# Editing a minibinder against the DUF4810 domain-containing protein of Gallibacterium anatis

Target sequence: MRNTKQIIIAMMGLLIVACSSNQNMYQWGGGAYASSVYTALTDESNPQEELKKLEEIVQNPEGKKIPPGLYAHMGLLYAKVGDTEKAFGFYQKEVELYPESRQFIEFISNK

Starting binder: SEEELEEMRREARVVRRIAEKLEKLLEKVEEELESGSGEGEEELRLIREYIKFRLKNFYGSIEKVEKILEAAEEELSQ

All structures and effects described here are predictions from a structural model, unverified by experiment.

## p.Glu49Phe and p.Asn57Trp

In the starting binder's second helix, Glu49 rests against target Phe107 and Asn57 against target Pro68. Is there any binding penalty from making both aromatic?

Prediction: Yes, a penalty, so the starting design remains the current lead. Phe49 keeps its partner, and Trp57 spreads onto target Gly69, Ser101 and Phe104. Binder Phe53, however, loses target Gly69, Ala72 and Ser101, suggesting that tryptophan crowds out a well-seated neighbour.

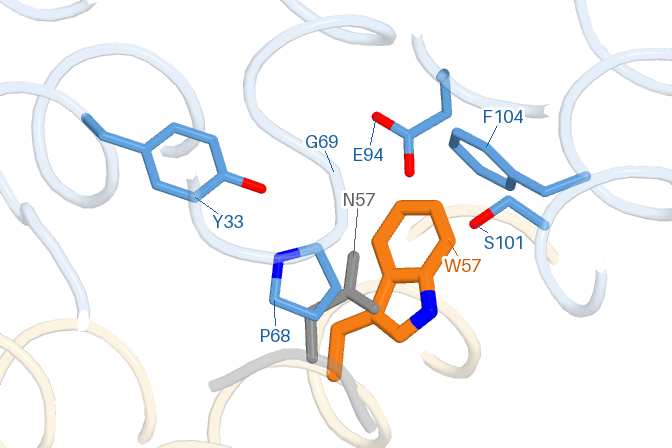
The p.Asn57Trp edit near target Pro68, Gly69 and Phe104, with the old side chain gray, the new orange and target residues blue. Throughout, dashed lines are the polar contacts of just the one model drawn; the text goes by what most predictions agree on, which may be fewer bonds.

## p.Phe53Ile, p.Phe58His and p.Ala72Thr

Binder Phe53 covers target Gly69, Ala72, Ser101 and Phe104, while Phe58 meets target Trp28, Tyr33, Ala34 and Val37. The binder's own Ala72 has no steady partner. How do these edits affect the bound state?

Prediction: It is greatly destabilised, with no reliable pose. Shrinking one hydrophobic ring and making another polar probably undermines the central packing.

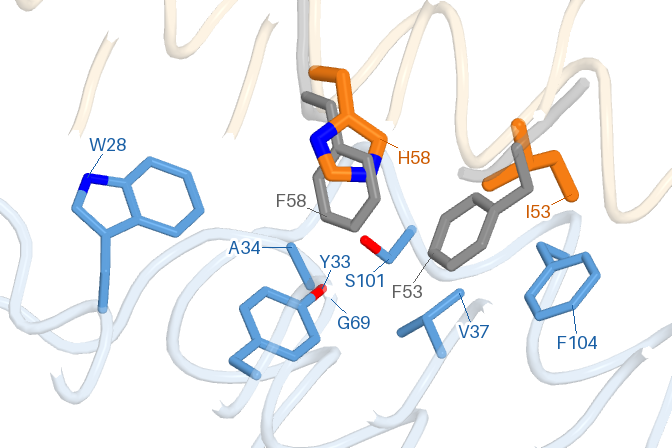
Overlay of p.Phe58His and p.Phe53Ile near target Tyr33, Val37 and Phe104.

## p.Leu22Arg and p.Arg54Gln

Binder Leu22, in the first helix, grazes target Tyr38 and Leu41. Arg54 contacts target Val37 and hydrogen-bonds to Tyr33, His73 and the Gly69 backbone. How would this pair change the interaction?

Prediction: It would weaken it sharply, leaving the placement uncertain. A charge at position 22 may suit its hydrophobic surroundings poorly, but this mutant cannot separate the edits.

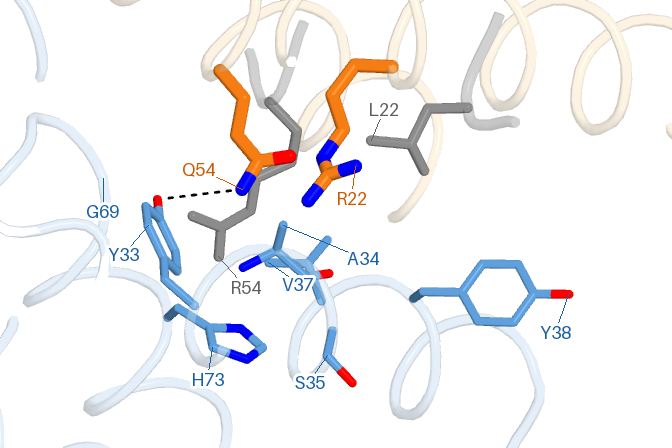
The p.Arg54Gln and p.Leu22Arg edits near target Tyr33, Tyr38 and His73.

## p.Tyr50Val and p.Ser61Asp

Binder Tyr50 lies against target Leu41, Leu76 and Phe104, and Ser61 against target Tyr26 and Trp28. Do these edits carry a binding penalty?

Prediction: None; they bring a bonus, and this mutant becomes the current lead. Val50 retains target Leu41 and Phe104, while Asp61 hydrogen-bonds to target Tyr26 and reaches Pro68. Binder Val65 gains target Trp28 as Phe58 loses it, and Arg54 gives up its bond to target Tyr33. The carboxylate's new bond or valine's compact fit could explain the gain.

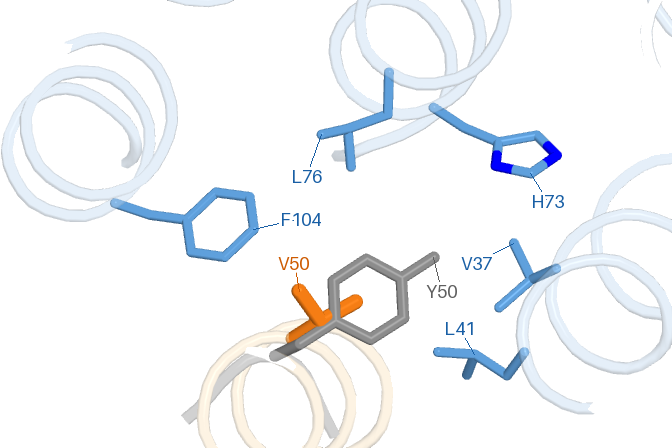
The p.Tyr50Val edit near target Leu41, Leu76 and Phe104.

## p.Arg54Gln and p.Phe58Ser

Binder Arg54 now touches target Val37 and His73 and bonds to the Gly69 backbone. Phe58 covers target Tyr33, Ala34 and Val37. What is the impact on the bound state?

Prediction: It is strongly destabilised. Gln54 hydrogen-bonds to target Tyr33 and keeps Val37, but Ser58 has no lasting contact. Losing the ring's hydrophobic surface is the likelier cost, despite a new bond from binder Asn57 to the target's Pro68 backbone.

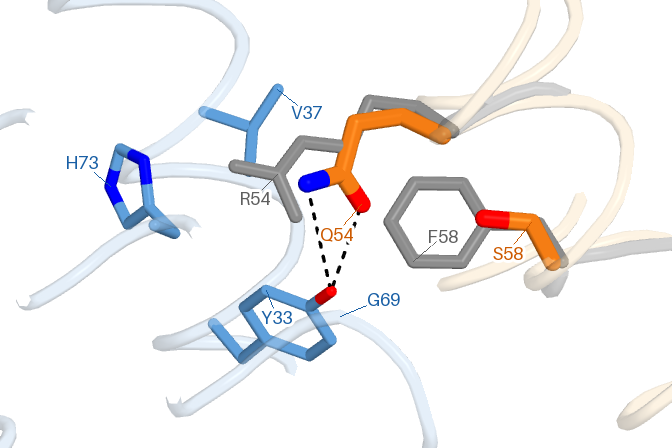
Overlay of p.Arg54Gln and p.Phe58Ser near target Tyr33, Val37 and His73.

## p.Leu46Gly and p.Phe53Lys

Binder Leu46 leans on target Phe107, and Phe53 occupies the patch between target Gly69 and Phe104. What would these edits do to the interaction?

Prediction: They would weaken it severely, and no clear pose emerges. Glycine removes a side chain and tends to loosen helices, while lysine puts a charge where a ring sat. Either could be responsible.

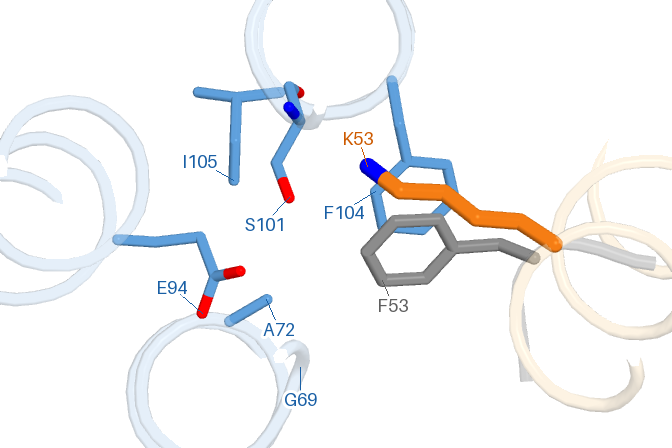
Overlay of p.Phe53Lys near target Gly69, Ala72 and Phe104.

## p.Arg10Tyr and p.Val50Arg

Binder Arg10 has no steady partner, whereas Val50 touches target Leu41 and Phe104. Is there a binding cost to these edits?

Prediction: Essentially none, and no bonus either, so the current lead stays. Tyr10 only brushes target Gly30, and binder Arg54 regains its bond to target Tyr33. Arg50 keeps valine's partners, perhaps because its hydrocarbon stem supplies similar packing.

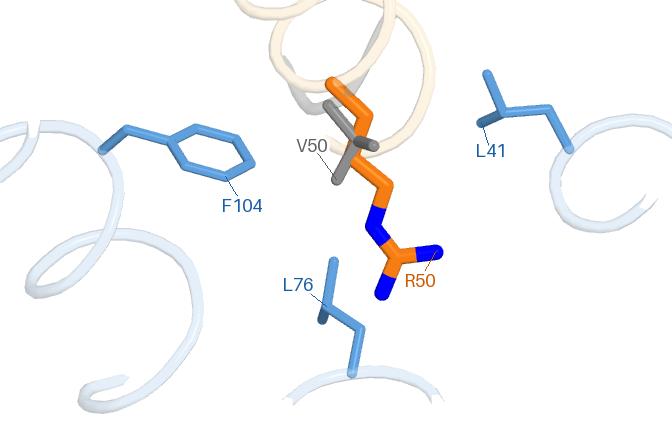
The p.Val50Arg edit near target Leu41, Leu76 and Phe104.

## p.Glu11Ile, p.Glu49Tyr and p.Arg54Thr

Binder Glu11 touches target Trp28 and hydrogen-bonds to the Gly30 backbone. Glu49 meets target Phe107, and Arg54 meets target Val37, His73 and Gly69. How does the bound state respond?

Prediction: It is heavily destabilised, and the binder sits differently. Ile11 and Thr54 lose steady contact, while Tyr49 moves onto target Pro68, Gly69, Ser101 and Phe104 and bonds to Glu94. The long polar side chains may have helped fix the original orientation.

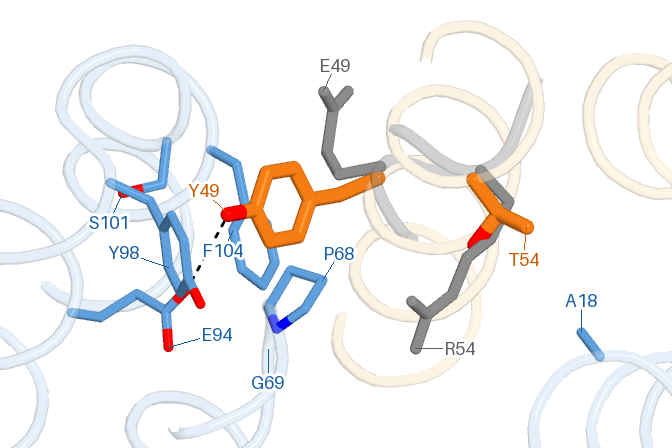
Overlay of p.Glu49Tyr and p.Arg54Thr near target Pro68, Glu94 and Phe104.

## p.Arg10Gln and p.Glu11Ala

Binder Arg10 makes no lasting contact, while Glu11 engages the target's loop at Trp28 and Gly30. How would these edits alter the interaction?

Prediction: They would weaken it greatly, with no dependable placement. Position 10 accepted tyrosine earlier, so suspicion falls on Ala11, whose side chain cannot hydrogen-bond to the loop.

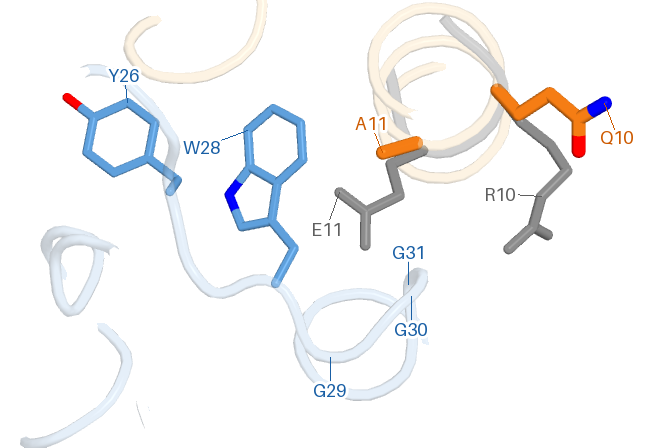
Overlay of p.Glu11Ala and p.Arg10Gln near target Trp28 and Gly30.

## p.Glu49Asn and p.Ile51Asn

Binder Glu49 contacts target Phe107, and Ile51 contacts target Leu41. Any binding penalty from asparagine at both positions?

Prediction: Yes, a large one, and the pose is unresolved. Asparagine is short, polar and a poor helix former, so it may both unsettle the second helix and remove hydrophobic cover from target Leu41.

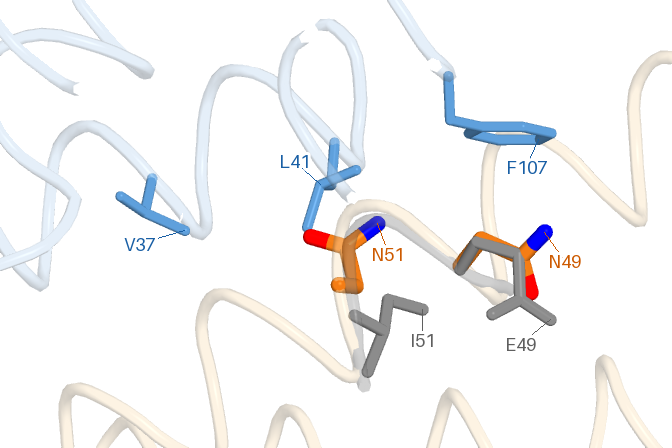
Overlay of p.Glu49Asn and p.Ile51Asn near target Leu41 and Phe107.

## p.Leu22Phe, p.Leu46Trp and p.Ile62Phe

Binder Leu22 sits against target Tyr38 and Leu46 against target Phe107, while Ile62 skims target Trp28. How would you characterise the impact on the bound state?

Prediction: It is greatly destabilised, with no convincing arrangement. All three replacements stay hydrophobic but add bulk, which may crowd the interface or the space between the binder's helices.

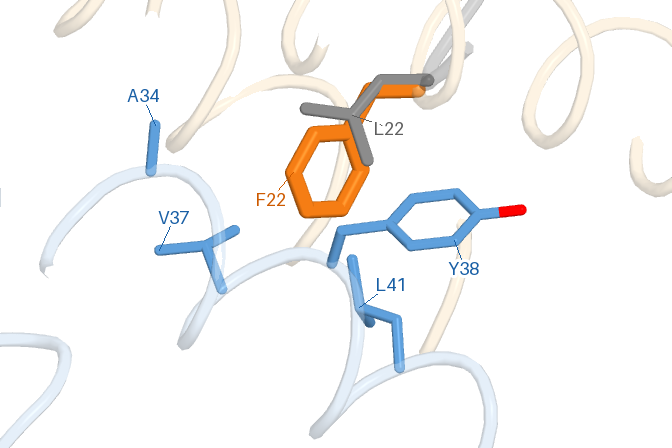
Overlay of p.Leu22Phe near target Val37, Tyr38 and Leu41.

## p.Val14Ile and p.Phe53Leu

Binder Val14 lightly touches target Gly31, and Phe53 spans target Gly69, Ala72, Ser101 and Phe104. How would these conservative edits change the interaction?

Prediction: They would weaken it sharply. Ile14 remains peripheral, grazing target Gly30 and Gly31, but Leu53 keeps only target Phe104. This suggests that hydrophobicity alone is insufficient at position 53, where a broad, flat ring can lie against small residues.

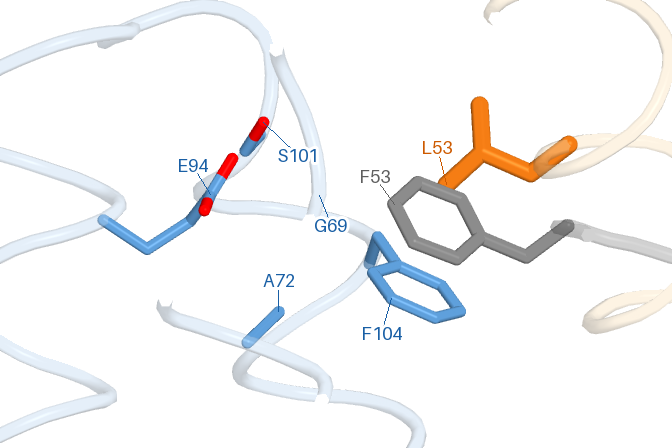
The p.Phe53Leu edit near target Gly69, Ala72, Ser101 and Phe104.

## p.Ile18Trp, p.Lys21Thr and p.Phe58Val

Binder Ile18 meets target Ala34, Lys21 lies along target Tyr38, and Phe58 covers target Tyr33, Ala34 and Val37. Do these edits incur a binding penalty?

Prediction: Yes, a heavy one, with no trustworthy pose. Tryptophan may be too large beside this target helix, and threonine and valine too short to reach it. Their separate effects are unknown.

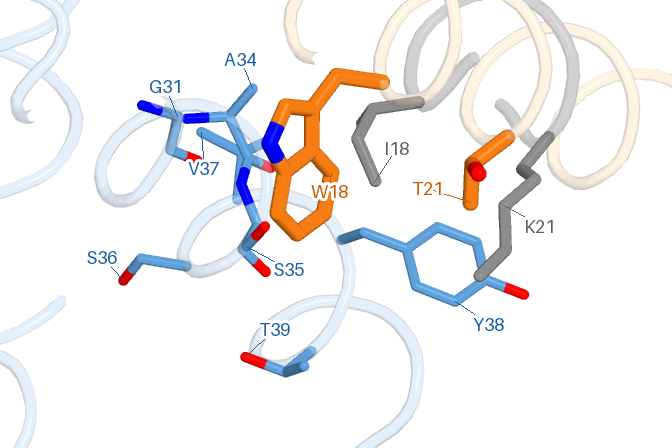
Overlay of p.Ile18Trp and p.Lys21Thr near target Ala34, Ser35 and Tyr38.

## p.Leu25Trp, p.Val50Trp and p.Val65Tyr

Binder Leu25 brushes target Tyr38, Leu41 and Thr42. Val50 touches target Leu41 and Phe104, and Val65 touches target Trp28. What happens to the bound state?

Prediction: It is severely destabilised, and the binder has no settled position. Position 50 has accommodated tyrosine and arginine, so size there is an incomplete explanation. Three added aromatics together may overfill the interface.

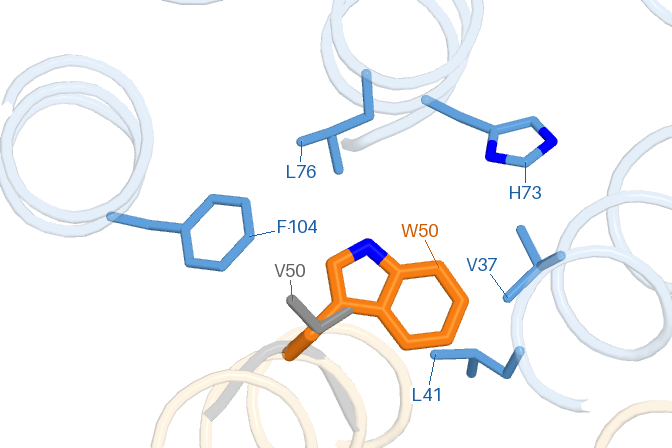
Overlay of p.Val50Trp near target Leu41, Leu76 and Phe104.

## p.Glu4Leu, p.Arg10Leu and p.Phe53Asn

Binder Glu4 and Arg10 lack steady partners, while Phe53 lies across target Gly69, Ala72, Ser101 and Phe104. How would this set change the interaction?

Prediction: It would weaken it greatly, leaving no reliable pose. Asn53 is the likeliest cause, since a small amide cannot replace the ring's nonpolar face.

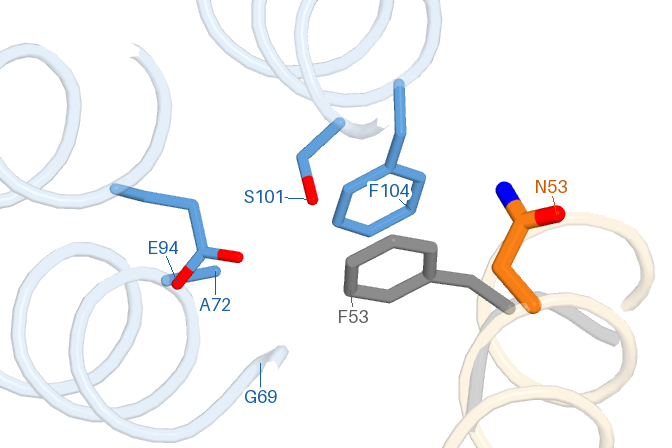
Overlay of p.Phe53Asn near target Gly69, Ala72 and Phe104.

## p.Glu31Ala, p.Arg54Gln and p.Ile68Ala

Binder Glu31 has no steady partner, and Ile68 touches target Asn24. Arg54 meets target Val37 and His73 and bonds to the Gly69 backbone. Any binding penalty here?

Prediction: None; there is a bonus, and this mutant becomes the current lead. Neither alanine holds a target contact. Gln54 leaves target His73, keeps Val37 and hydrogen-bonds to both Tyr33 and the Gly69 backbone. Binder Val15, Ile18 and Leu25 gain target Ala34, Ser35 and Thr42, respectively.

A neutral amide, able to donate and accept hydrogen bonds, may suit this site, though the alanines could contribute. The earlier Gln54 mutants therefore probably suffered from Arg22 and Ser58.

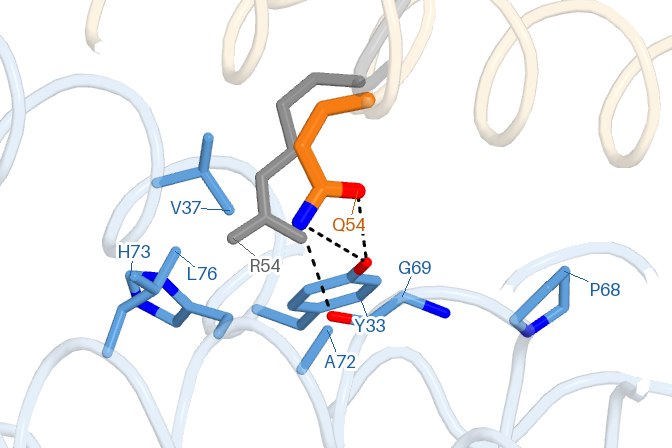
The p.Arg54Gln edit near target Tyr33, Val37, Gly69 and His73.

## p.Val15Tyr and p.Leu46Ile

Binder Val15 nestles against target Trp28 and Ala34, and Leu46 against target Phe107. How do these edits affect the bound state?

Prediction: It is destabilised. Tyr15 adds target Tyr33 and Ile46 keeps its partner, but binder Asp61 loses its bond to target Tyr26. Binder Ile18 and Ile47 also lose target Ser35 and Leu41, respectively. The larger ring may nudge the binder out of its close fit.

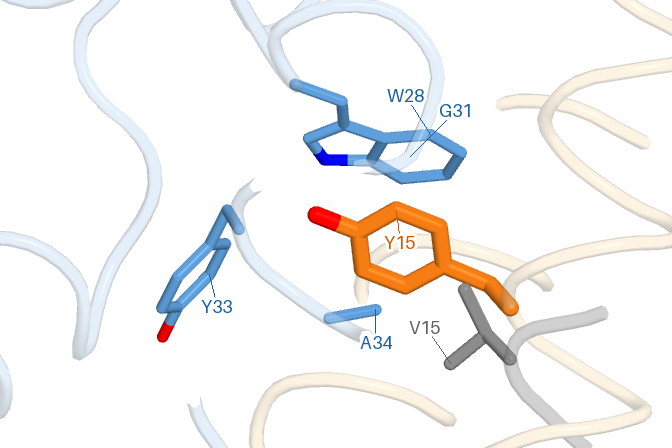
The p.Val15Tyr edit near target Trp28, Tyr33 and Ala34.

## p.Phe53Ile and p.Ile62Phe

Binder Phe53 covers the patch from target Gly69 to Phe104, while Ile62 just reaches target Trp28. How would exchanging their side chains change the interaction?

Prediction: It would weaken it sharply, with no clear placement. Branched isoleucine probably cannot reproduce the flat face at position 53, and a ring at 62 may add crowding.

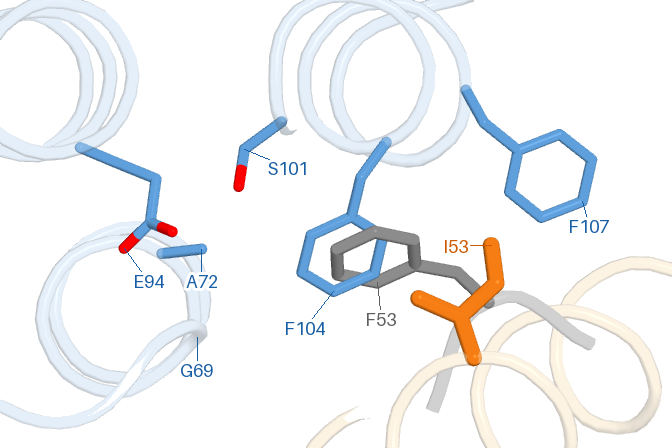
The p.Phe53Ile edit near target Gly69, Ala72 and Phe104.

## p.Met8Gln, p.Leu25Met and p.Phe53Pro

Binder Met8 touches target Met25, Leu25 touches target Thr42, and Phe53 meets target Gly69, Ala72, Ser101 and Phe104. Is there a binding penalty from these edits?

Prediction: Yes, a large one, and no dependable pose remains. Proline is the leading suspect, because it removes the aromatic ring and interrupts the helix's backbone hydrogen bonding.

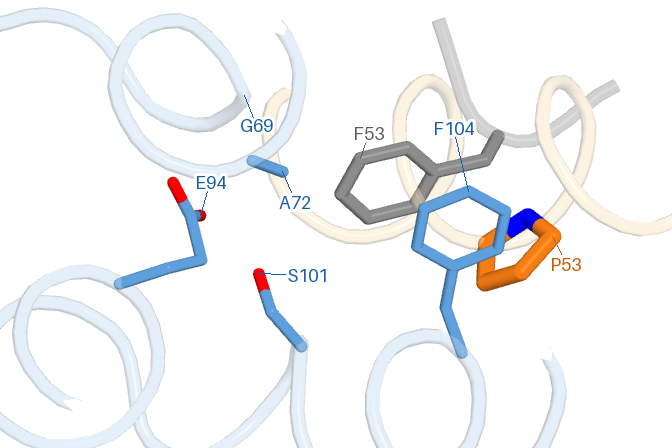
Overlay of p.Phe53Pro near target Gly69, Ser101 and Phe104.

## What this target wants from a binder

The best design carries p.Glu31Ala, p.Tyr50Val, p.Arg54Gln, p.Ser61Asp and p.Ile68Ala. It is predicted to bind far better than the start, with a confidently modelled interface.

Final binder: SEEELEEMRREARVVRRIAEKLEKLLEKVEAELESGSGEGEEELRLIREVIKFQLKNFYGDIEKVEKALEAAEEELSQ

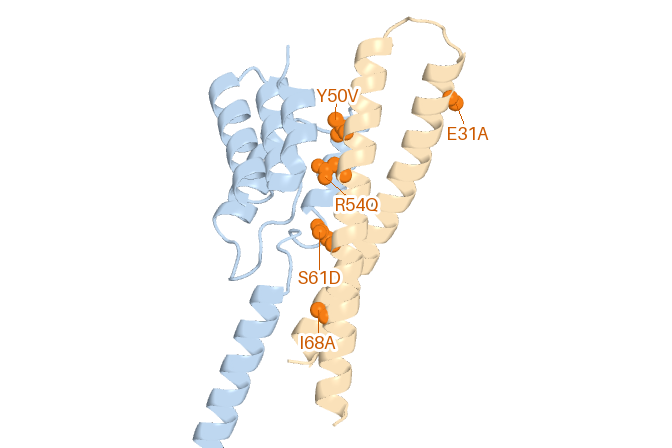
The final complex, with the target pale blue, the binder pale orange and the changed side chains as orange spheres.

The predictions favour keeping binder Phe53 over target Gly69, Ala72, Ser101 and Phe104, and Phe58 over target Tyr33, Ala34 and Val37. Every mutant replacing either ring fares far worse, although each carries other edits too.

Around these rings, they favour well-placed polar groups in the binder: Glu11 for the target's Gly30 backbone, Gln54 for target Tyr33 and the Gly69 backbone, and Asp61 for target Tyr26. Modest aliphatic side chains at binder positions 15, 18, 22, 25, 46, 47, 51 and 65 complete the packing. Position 50 is more permissive, accepting valine or arginine against target Leu41 and Phe104.

The predictions disfavour extra aromatic bulk at snug sites such as binder positions 15 and 57, charged or polar replacements for hydrophobic contacts at 22 and 51, and glycine or proline within the second helix. A larger side chain can gain contacts of its own while costing its neighbours theirs.